The target was Stage V sporulation protein S from Desulfitobacteriaceae.

Target sequence: MENNSIGRKVTLKVGGNTNPIALKAAIAGHLSYGGNTVLLDCIGVAPNYIATKAIILLRGHLSTVGKNLEAYPIFHEVMVDNPTDSPVKTGIRWILDLR

Starting binder sequence: DDEDEDMTVEEYLISLLKRMRDDLRAAVKKSSDGKLSKKEFRFFFREVKFLLFLLNDDGDEDDEDFKDEASSILREILEEIIKAAV

All structures and effects were computed rather than measured, with each effect resting on a prediction model's score for the interface.

## Mutant 1: D23I

D23I ranked far worse than the starting design, which remained the template. In binder helix 1, D23 had lain against target Y33 and formed a hydrogen bond with it. An isoleucine side chain cannot make that bond, which may explain the drop, but the mutant could not be placed reliably on the target, so its contacts were unknown.

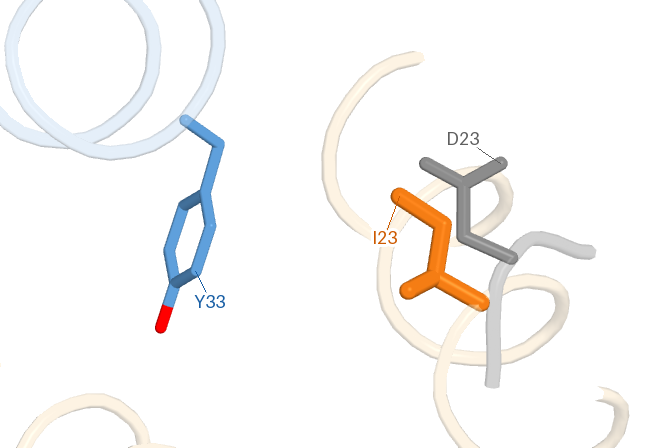
D23I beside target Y33, with the old side chain in gray, the new one in orange and the target in blue. Dashes in these pictures mark polar contacts in a single prediction; some don't hold up in repeat predictions, and the text doesn't count them.

## Mutant 2: L13Q

L13Q was predicted to impair binding severely and was dropped. The leucine, also in helix 1, had rested on target A25 and A26, whose methyl groups offer a nonpolar surface. Glutamine's amide was probably a poor match for that patch, although the model gave no trustworthy complex in which to check this.

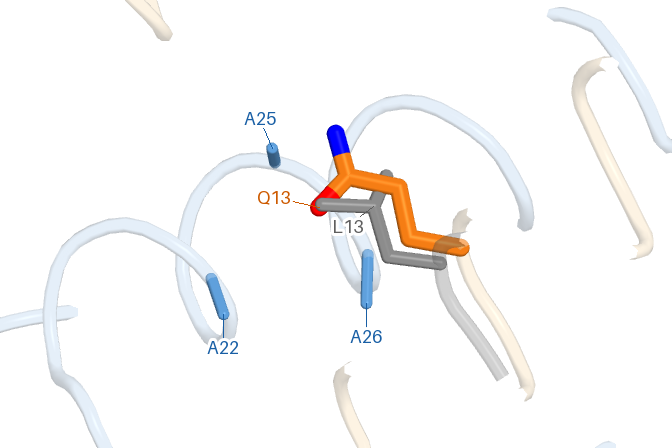
L13Q with target A22, A25 and A26.

## Mutant 3: D57E

D57E ranked better than the template. In the loop after binder helix 2, D57 had only grazed target K24 and H61. Glutamate, longer by one methylene group, formed a salt bridge with K24 and lay against H61, hydrogen bonding to it. Binder E47 also gained a hydrogen bond to the backbone of target Y33. The added reach plausibly helped in this template, and D57E was carried forward.

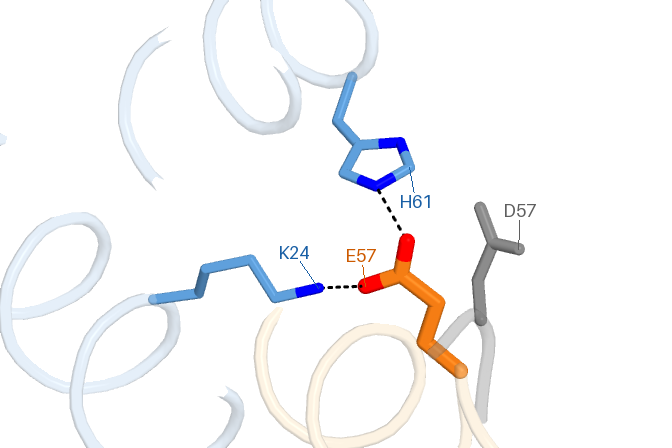
D57E with target K24 and H61.

## Mutant 4: F44I and D63Q

Together, F44I and D63Q left the ranking about the same, and neither was kept. In helix 2, F44 had touched target Y33, whereas isoleucine found no lasting partner. The loop residue D63 had by now only a marginal contact with target N19, and glutamine made no stable one. Binder E47 also lost its bond to the Y33 backbone, and binder E57 stopped leaning on target H61. These contacts appeared dispensable.

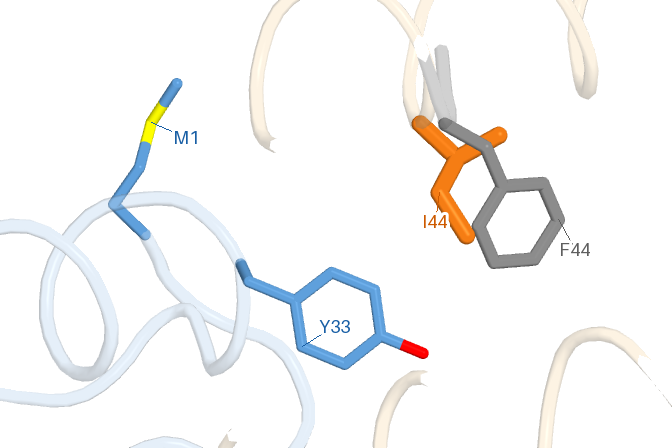
F44I with target M1 and Y33.

## Mutant 5: D23A

D23A was far inferior by the score, so the template stood. Alanine lost the aspartate's hydrogen bond to target Y33 and scarcely reached the ring, and binder F44 lost contact with Y33 too. Since both a small and a bulky nonpolar replacement had fared badly, position 23 seemed to need a polar partner for the tyrosine.

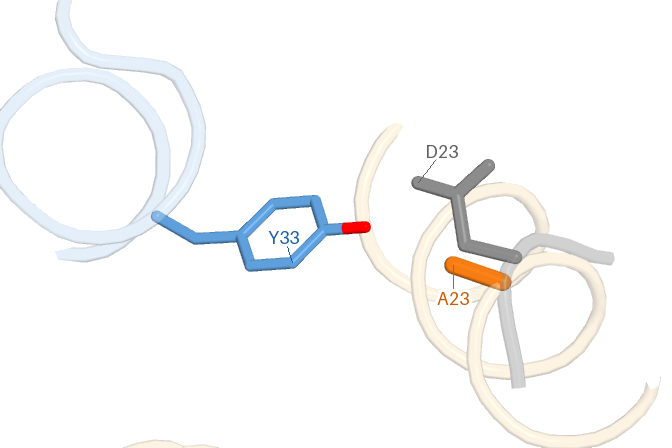
D23A with target Y33.

## Mutant 6: M20N and F50L

The pair M20N and F50L was expected to reduce affinity greatly and was discarded. M20 in helix 1 had contacted target Y33, while F50 in helix 2 had covered target A28, H61 and L62. Asparagine is shorter and more polar than methionine, and leucine is smaller than phenylalanine, so either could have loosened the fit. The mutant's placement was too uncertain to interpret, and neither change was tested alone.

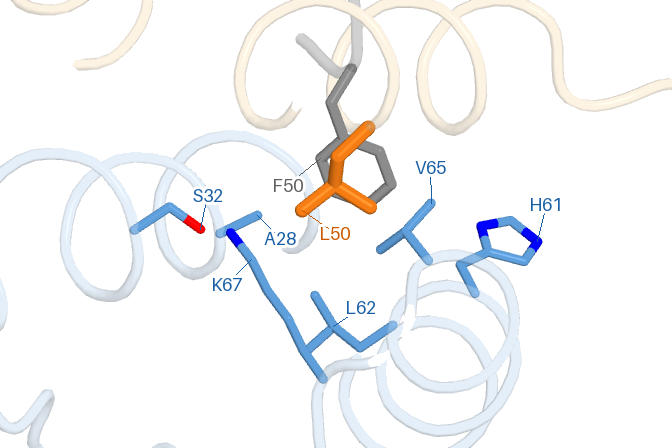
F50L with target A28, S32, H61, L62, V65 and K67.

## Mutant 7: D63W

D63W was expected neither to help nor to hurt, and it was not adopted. Where the loop aspartate had just brushed target N19, tryptophan spread across N19, I21 and A22. Binder L55 also reached target A25, and binder E57 reached target I21, but E57 lost both its hydrogen bond and its packing with target H61. The gains and losses may have cancelled.

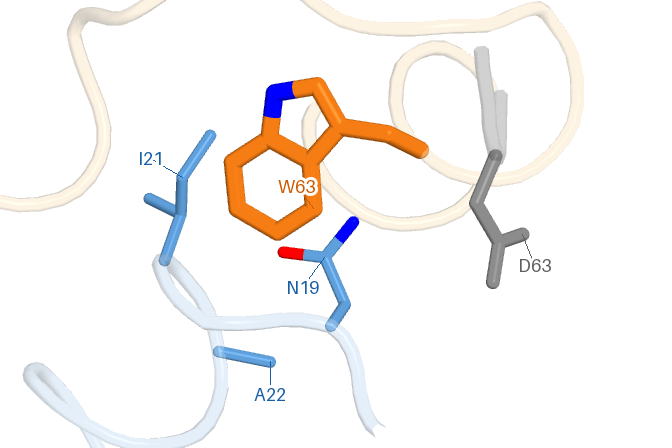
D63W with target N19, I21 and A22.

## Mutant 8: Y12S and F66W

Combining Y12S with F66W was predicted to improve binding greatly. In helix 1, Y12 had lain on target V10 and L12 and made a backbone hydrogen bond with target H30. Serine gave up the packing but still hydrogen bonded to H30. In helix 3, W66 retained the phenylalanine's contacts with target N19 and A22 and added I21. Elsewhere, the salt bridge from binder D6 to target K13 disappeared.

The broader indole ring may have covered the nonpolar I21 well, and serine may have fitted more easily beside H30, but their contributions could not be separated. Both changes entered the template.

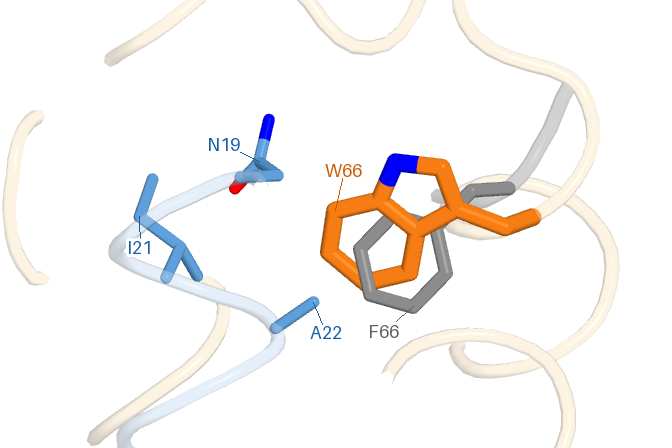
F66W with target N19, I21 and A22.

## Mutant 9: R19K and E64N

The mutant carrying R19K and E64N ranked about level with the template and was set aside. At position 19 in helix 1, arginine and lysine alike only skimmed target Y33. In the loop, E64 had hydrogen bonded to target N19, which the shorter asparagine hardly reached. That bond apparently added little.

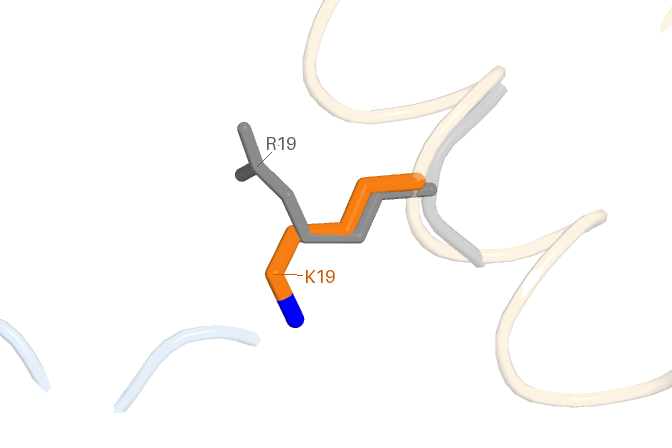
R19K, with no target residue close enough to be drawn.

## Mutant 10: E57I

E57I left predicted affinity essentially unchanged, and glutamate stayed in the template. Isoleucine lost the salt bridge to target K24 and the hydrogen bond to target H61, keeping only faint contact with either, while binder F50 gained contact with target V65. Despite the earlier benefit of D57E, its polar contacts were not essential here. The extra F50 packing may have compensated, or the newer template may have depended on them less.

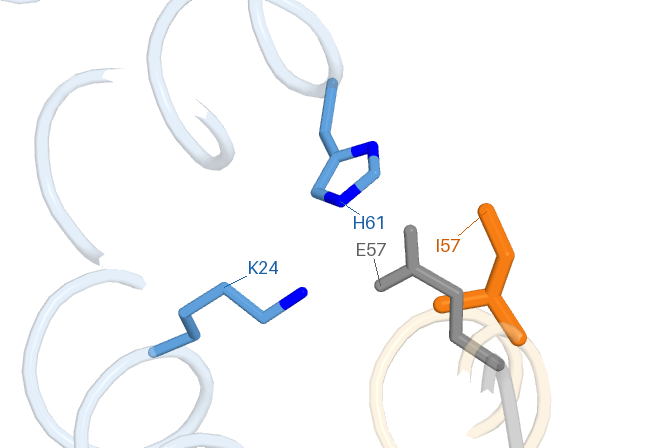
E57I with target K24 and H61.

## Mutant 11: L51M and W66V

L51M with W66V ranked worse and was not retained. In helix 2, methionine preserved the leucine's contact with target A25 and added G29. The small valine at position 66, however, held none of the tryptophan's contacts with target N19, I21 and A22. Target A22 also exchanged its contact with binder E10 for one with binder L13. Loss of the large ring seemed the likelier cause, though L51M was not tested separately.

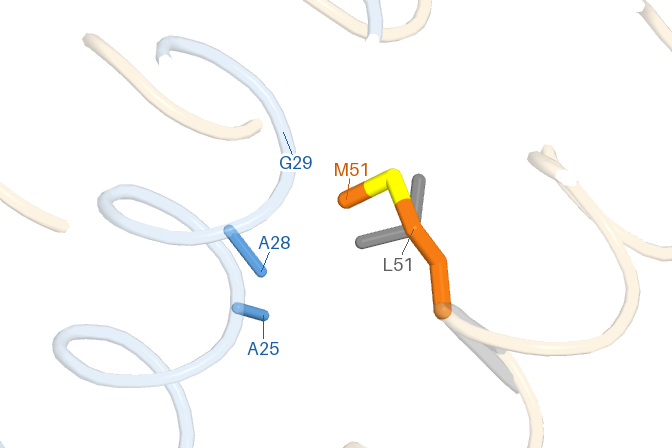
L51M with target A25, A28 and G29.

## Mutant 12: E47Y and L54P

E47Y and L54P, both in helix 2, were together expected to hurt badly, and the template was kept. Tyrosine still lay against target S32 and Y33 but lacked the glutamate's hydrogen bond to S32. Proline touched target A25 instead of the leucine's partners, L58 and H61, and binder E57 lost its hold on H61. Proline also lacks the backbone amide hydrogen that a helix uses, so distortion may have added to the damage. The share due to each change remained unknown.

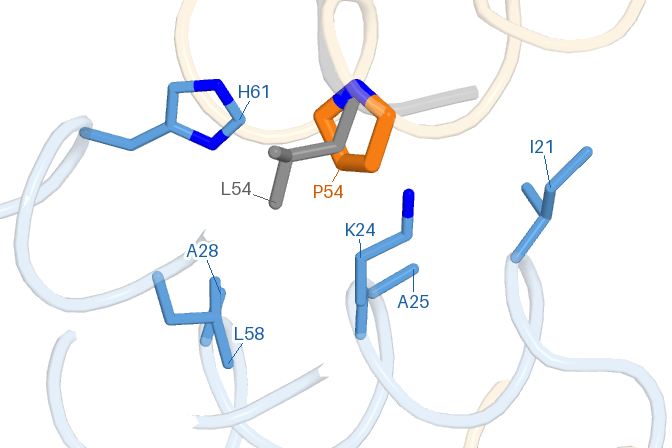
L54P with target I21, K24, A25, A28, L58 and H61.

## Mutant 13: E5D

By the score, E5D was comparable to the template, and it was not carried forward. Both acidic side chains made only glancing contact with target K13 from the binder's N-terminal loop, so shortening the residue probably had little to disturb.

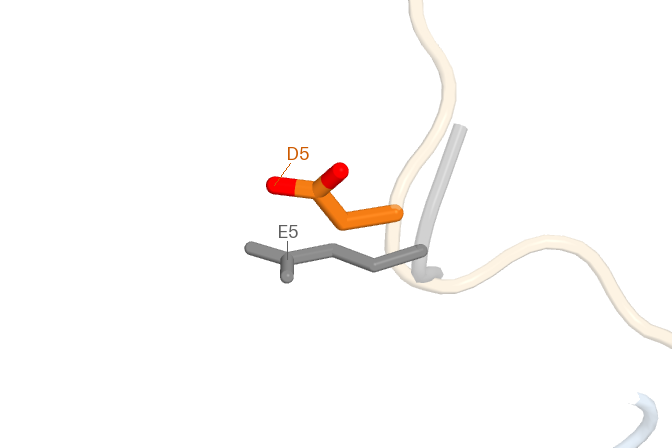
E5D, with no target residue near enough to be shown.

## Mutant 14: S71T

S71T made no appreciable difference to the ranking and was left out. Neither serine nor threonine at this helix 3 position made a persistent contact with the target, consistent with the neutral effect of an added methyl group.

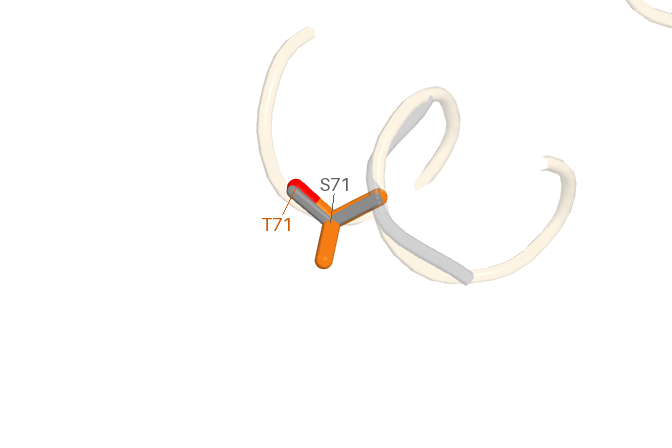
S71T, with no target residue within drawing range.

## Mutant 15: E10V and F50D

Predicted binding stayed about the same with E10V and F50D, and the template did not change. In helix 1, E10 had hydrogen bonded to the backbone of target N19 and rested on A22, whereas valine merely grazed A22. Aspartate at position 50 gave up target A28 and L62 but stayed against H61 and formed a hydrogen bond with it, as binder E57 lost its own H61 contacts. The new bond may have offset some losses, but the contacts did not fully explain this tolerance.

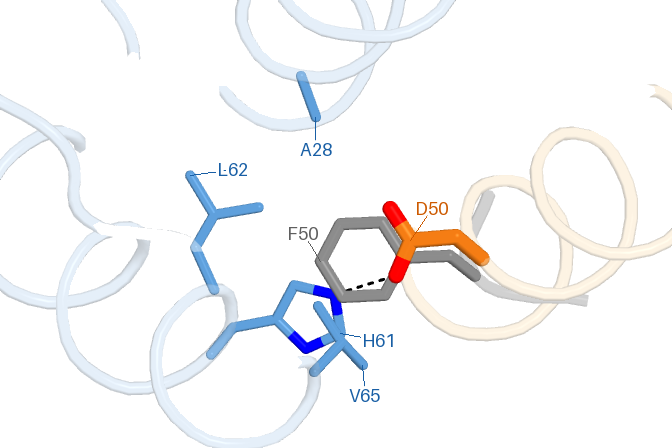
F50D with target A28, H61, L62 and V65.

## Mutant 16: L54R

L54R was expected to reduce affinity sharply and was rejected. Leucine had fitted against target L58 and H61. Arginine touched target A25 and H61 and hydrogen bonded to the histidine, but it left L58 and brought a positive charge close to target K24. Binder F50 also lost target L62, and binder E57 lost H61, although the salt bridge from binder D6 to target K13 returned. Charge repulsion probably contributed, and the loss of L58, shared with the proline mutant, suggested that leucine's nonpolar fit mattered.

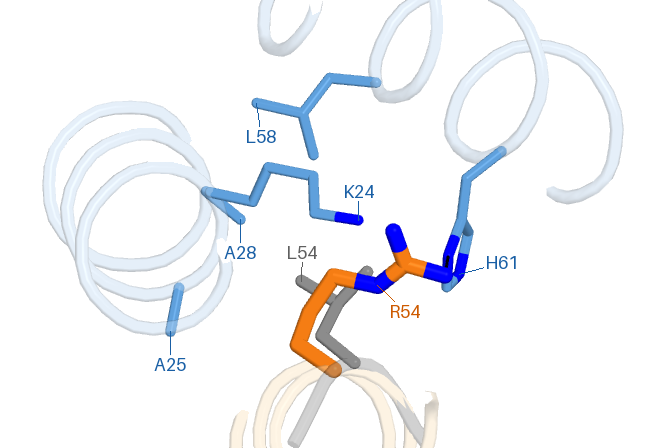
L54R with target K24, A25, A28, L58 and H61.

## Mutant 17: D4Y and K29R

The mutant with D4Y and K29R was superior by the score, and both changes were kept. In the N-terminal loop, D4 had made no stable target contact, whereas tyrosine settled against target V10 and H30. Nearby, binder D2 gained contact with V10 and hydrogen bonds to the backbone and side chain of target T11. Position 29 in helix 1 had no lasting target contact as lysine or arginine. Anchoring of the loop by tyrosine was thus the more plausible explanation, although no mutant isolated it.

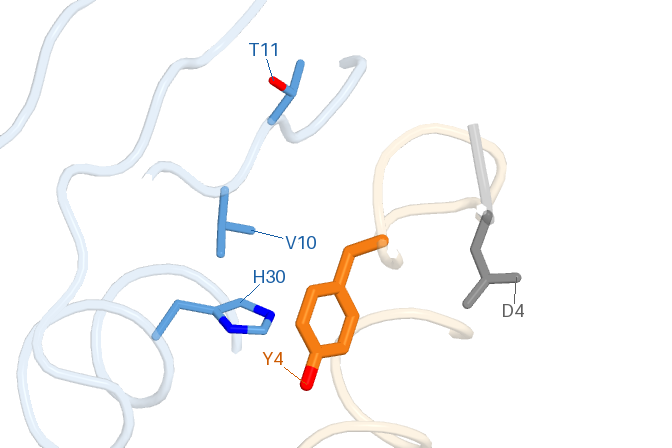
D4Y with target V10, T11 and H30, with the old binder laid onto the new pose.

## The final design

Mutant 17 was the best overall and ranked far better than the starting design, with a confidently predicted interface. It carried D4Y, Y12S, K29R, D57E and F66W.

Final binder sequence: DDEYEDMTVEESLISLLKRMRDDLRAAVRKSSDGKLSKKEFRFFFREVKFLLFLLNEDGDEDDEDWKDEASSILREILEEIIKAAV

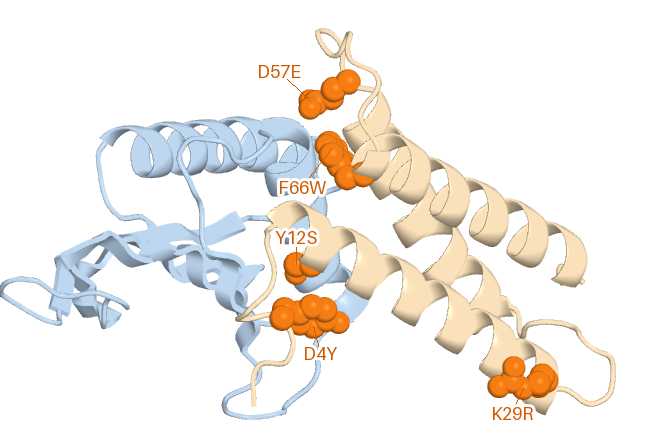
The whole final complex, with the target in pale blue, the binder in pale orange and side chains that differ from the start as orange spheres.

## What the predictions favored

The clearest preferences were for three residues present from the start. The predictions favored a nonpolar L13 against target A25 and A26, a hydrogen-bonding D23 beside target Y33, and a nonpolar, helix-compatible L54 against target L58 and H61. A single change at any of these binder positions was enough to lower the ranking greatly.

The gains came around this core. Favored designs had a large aromatic residue at binder position 66 over target N19, I21 and A22, another at position 4 against target V10 and H30, and a small polar serine at position 12 beside H30. Each was supported only by paired changes. At position 57, near target K24 and H61, glutamate was preferred to aspartate, although isoleucine did about as well as glutamate in a later template. Binder positions 44, 50, 63 and 64 also tolerated some substitution, so a visible contact was not always a necessary one.

The predictions argued against glutamine at binder position 13, nonpolar side chains at 23, and a positive charge at 54 near target K24. With less certainty, because the changes came in pairs, they also disfavored proline within helix 2, the combination of M20N and F50L, and a small side chain in place of the ring at position 66.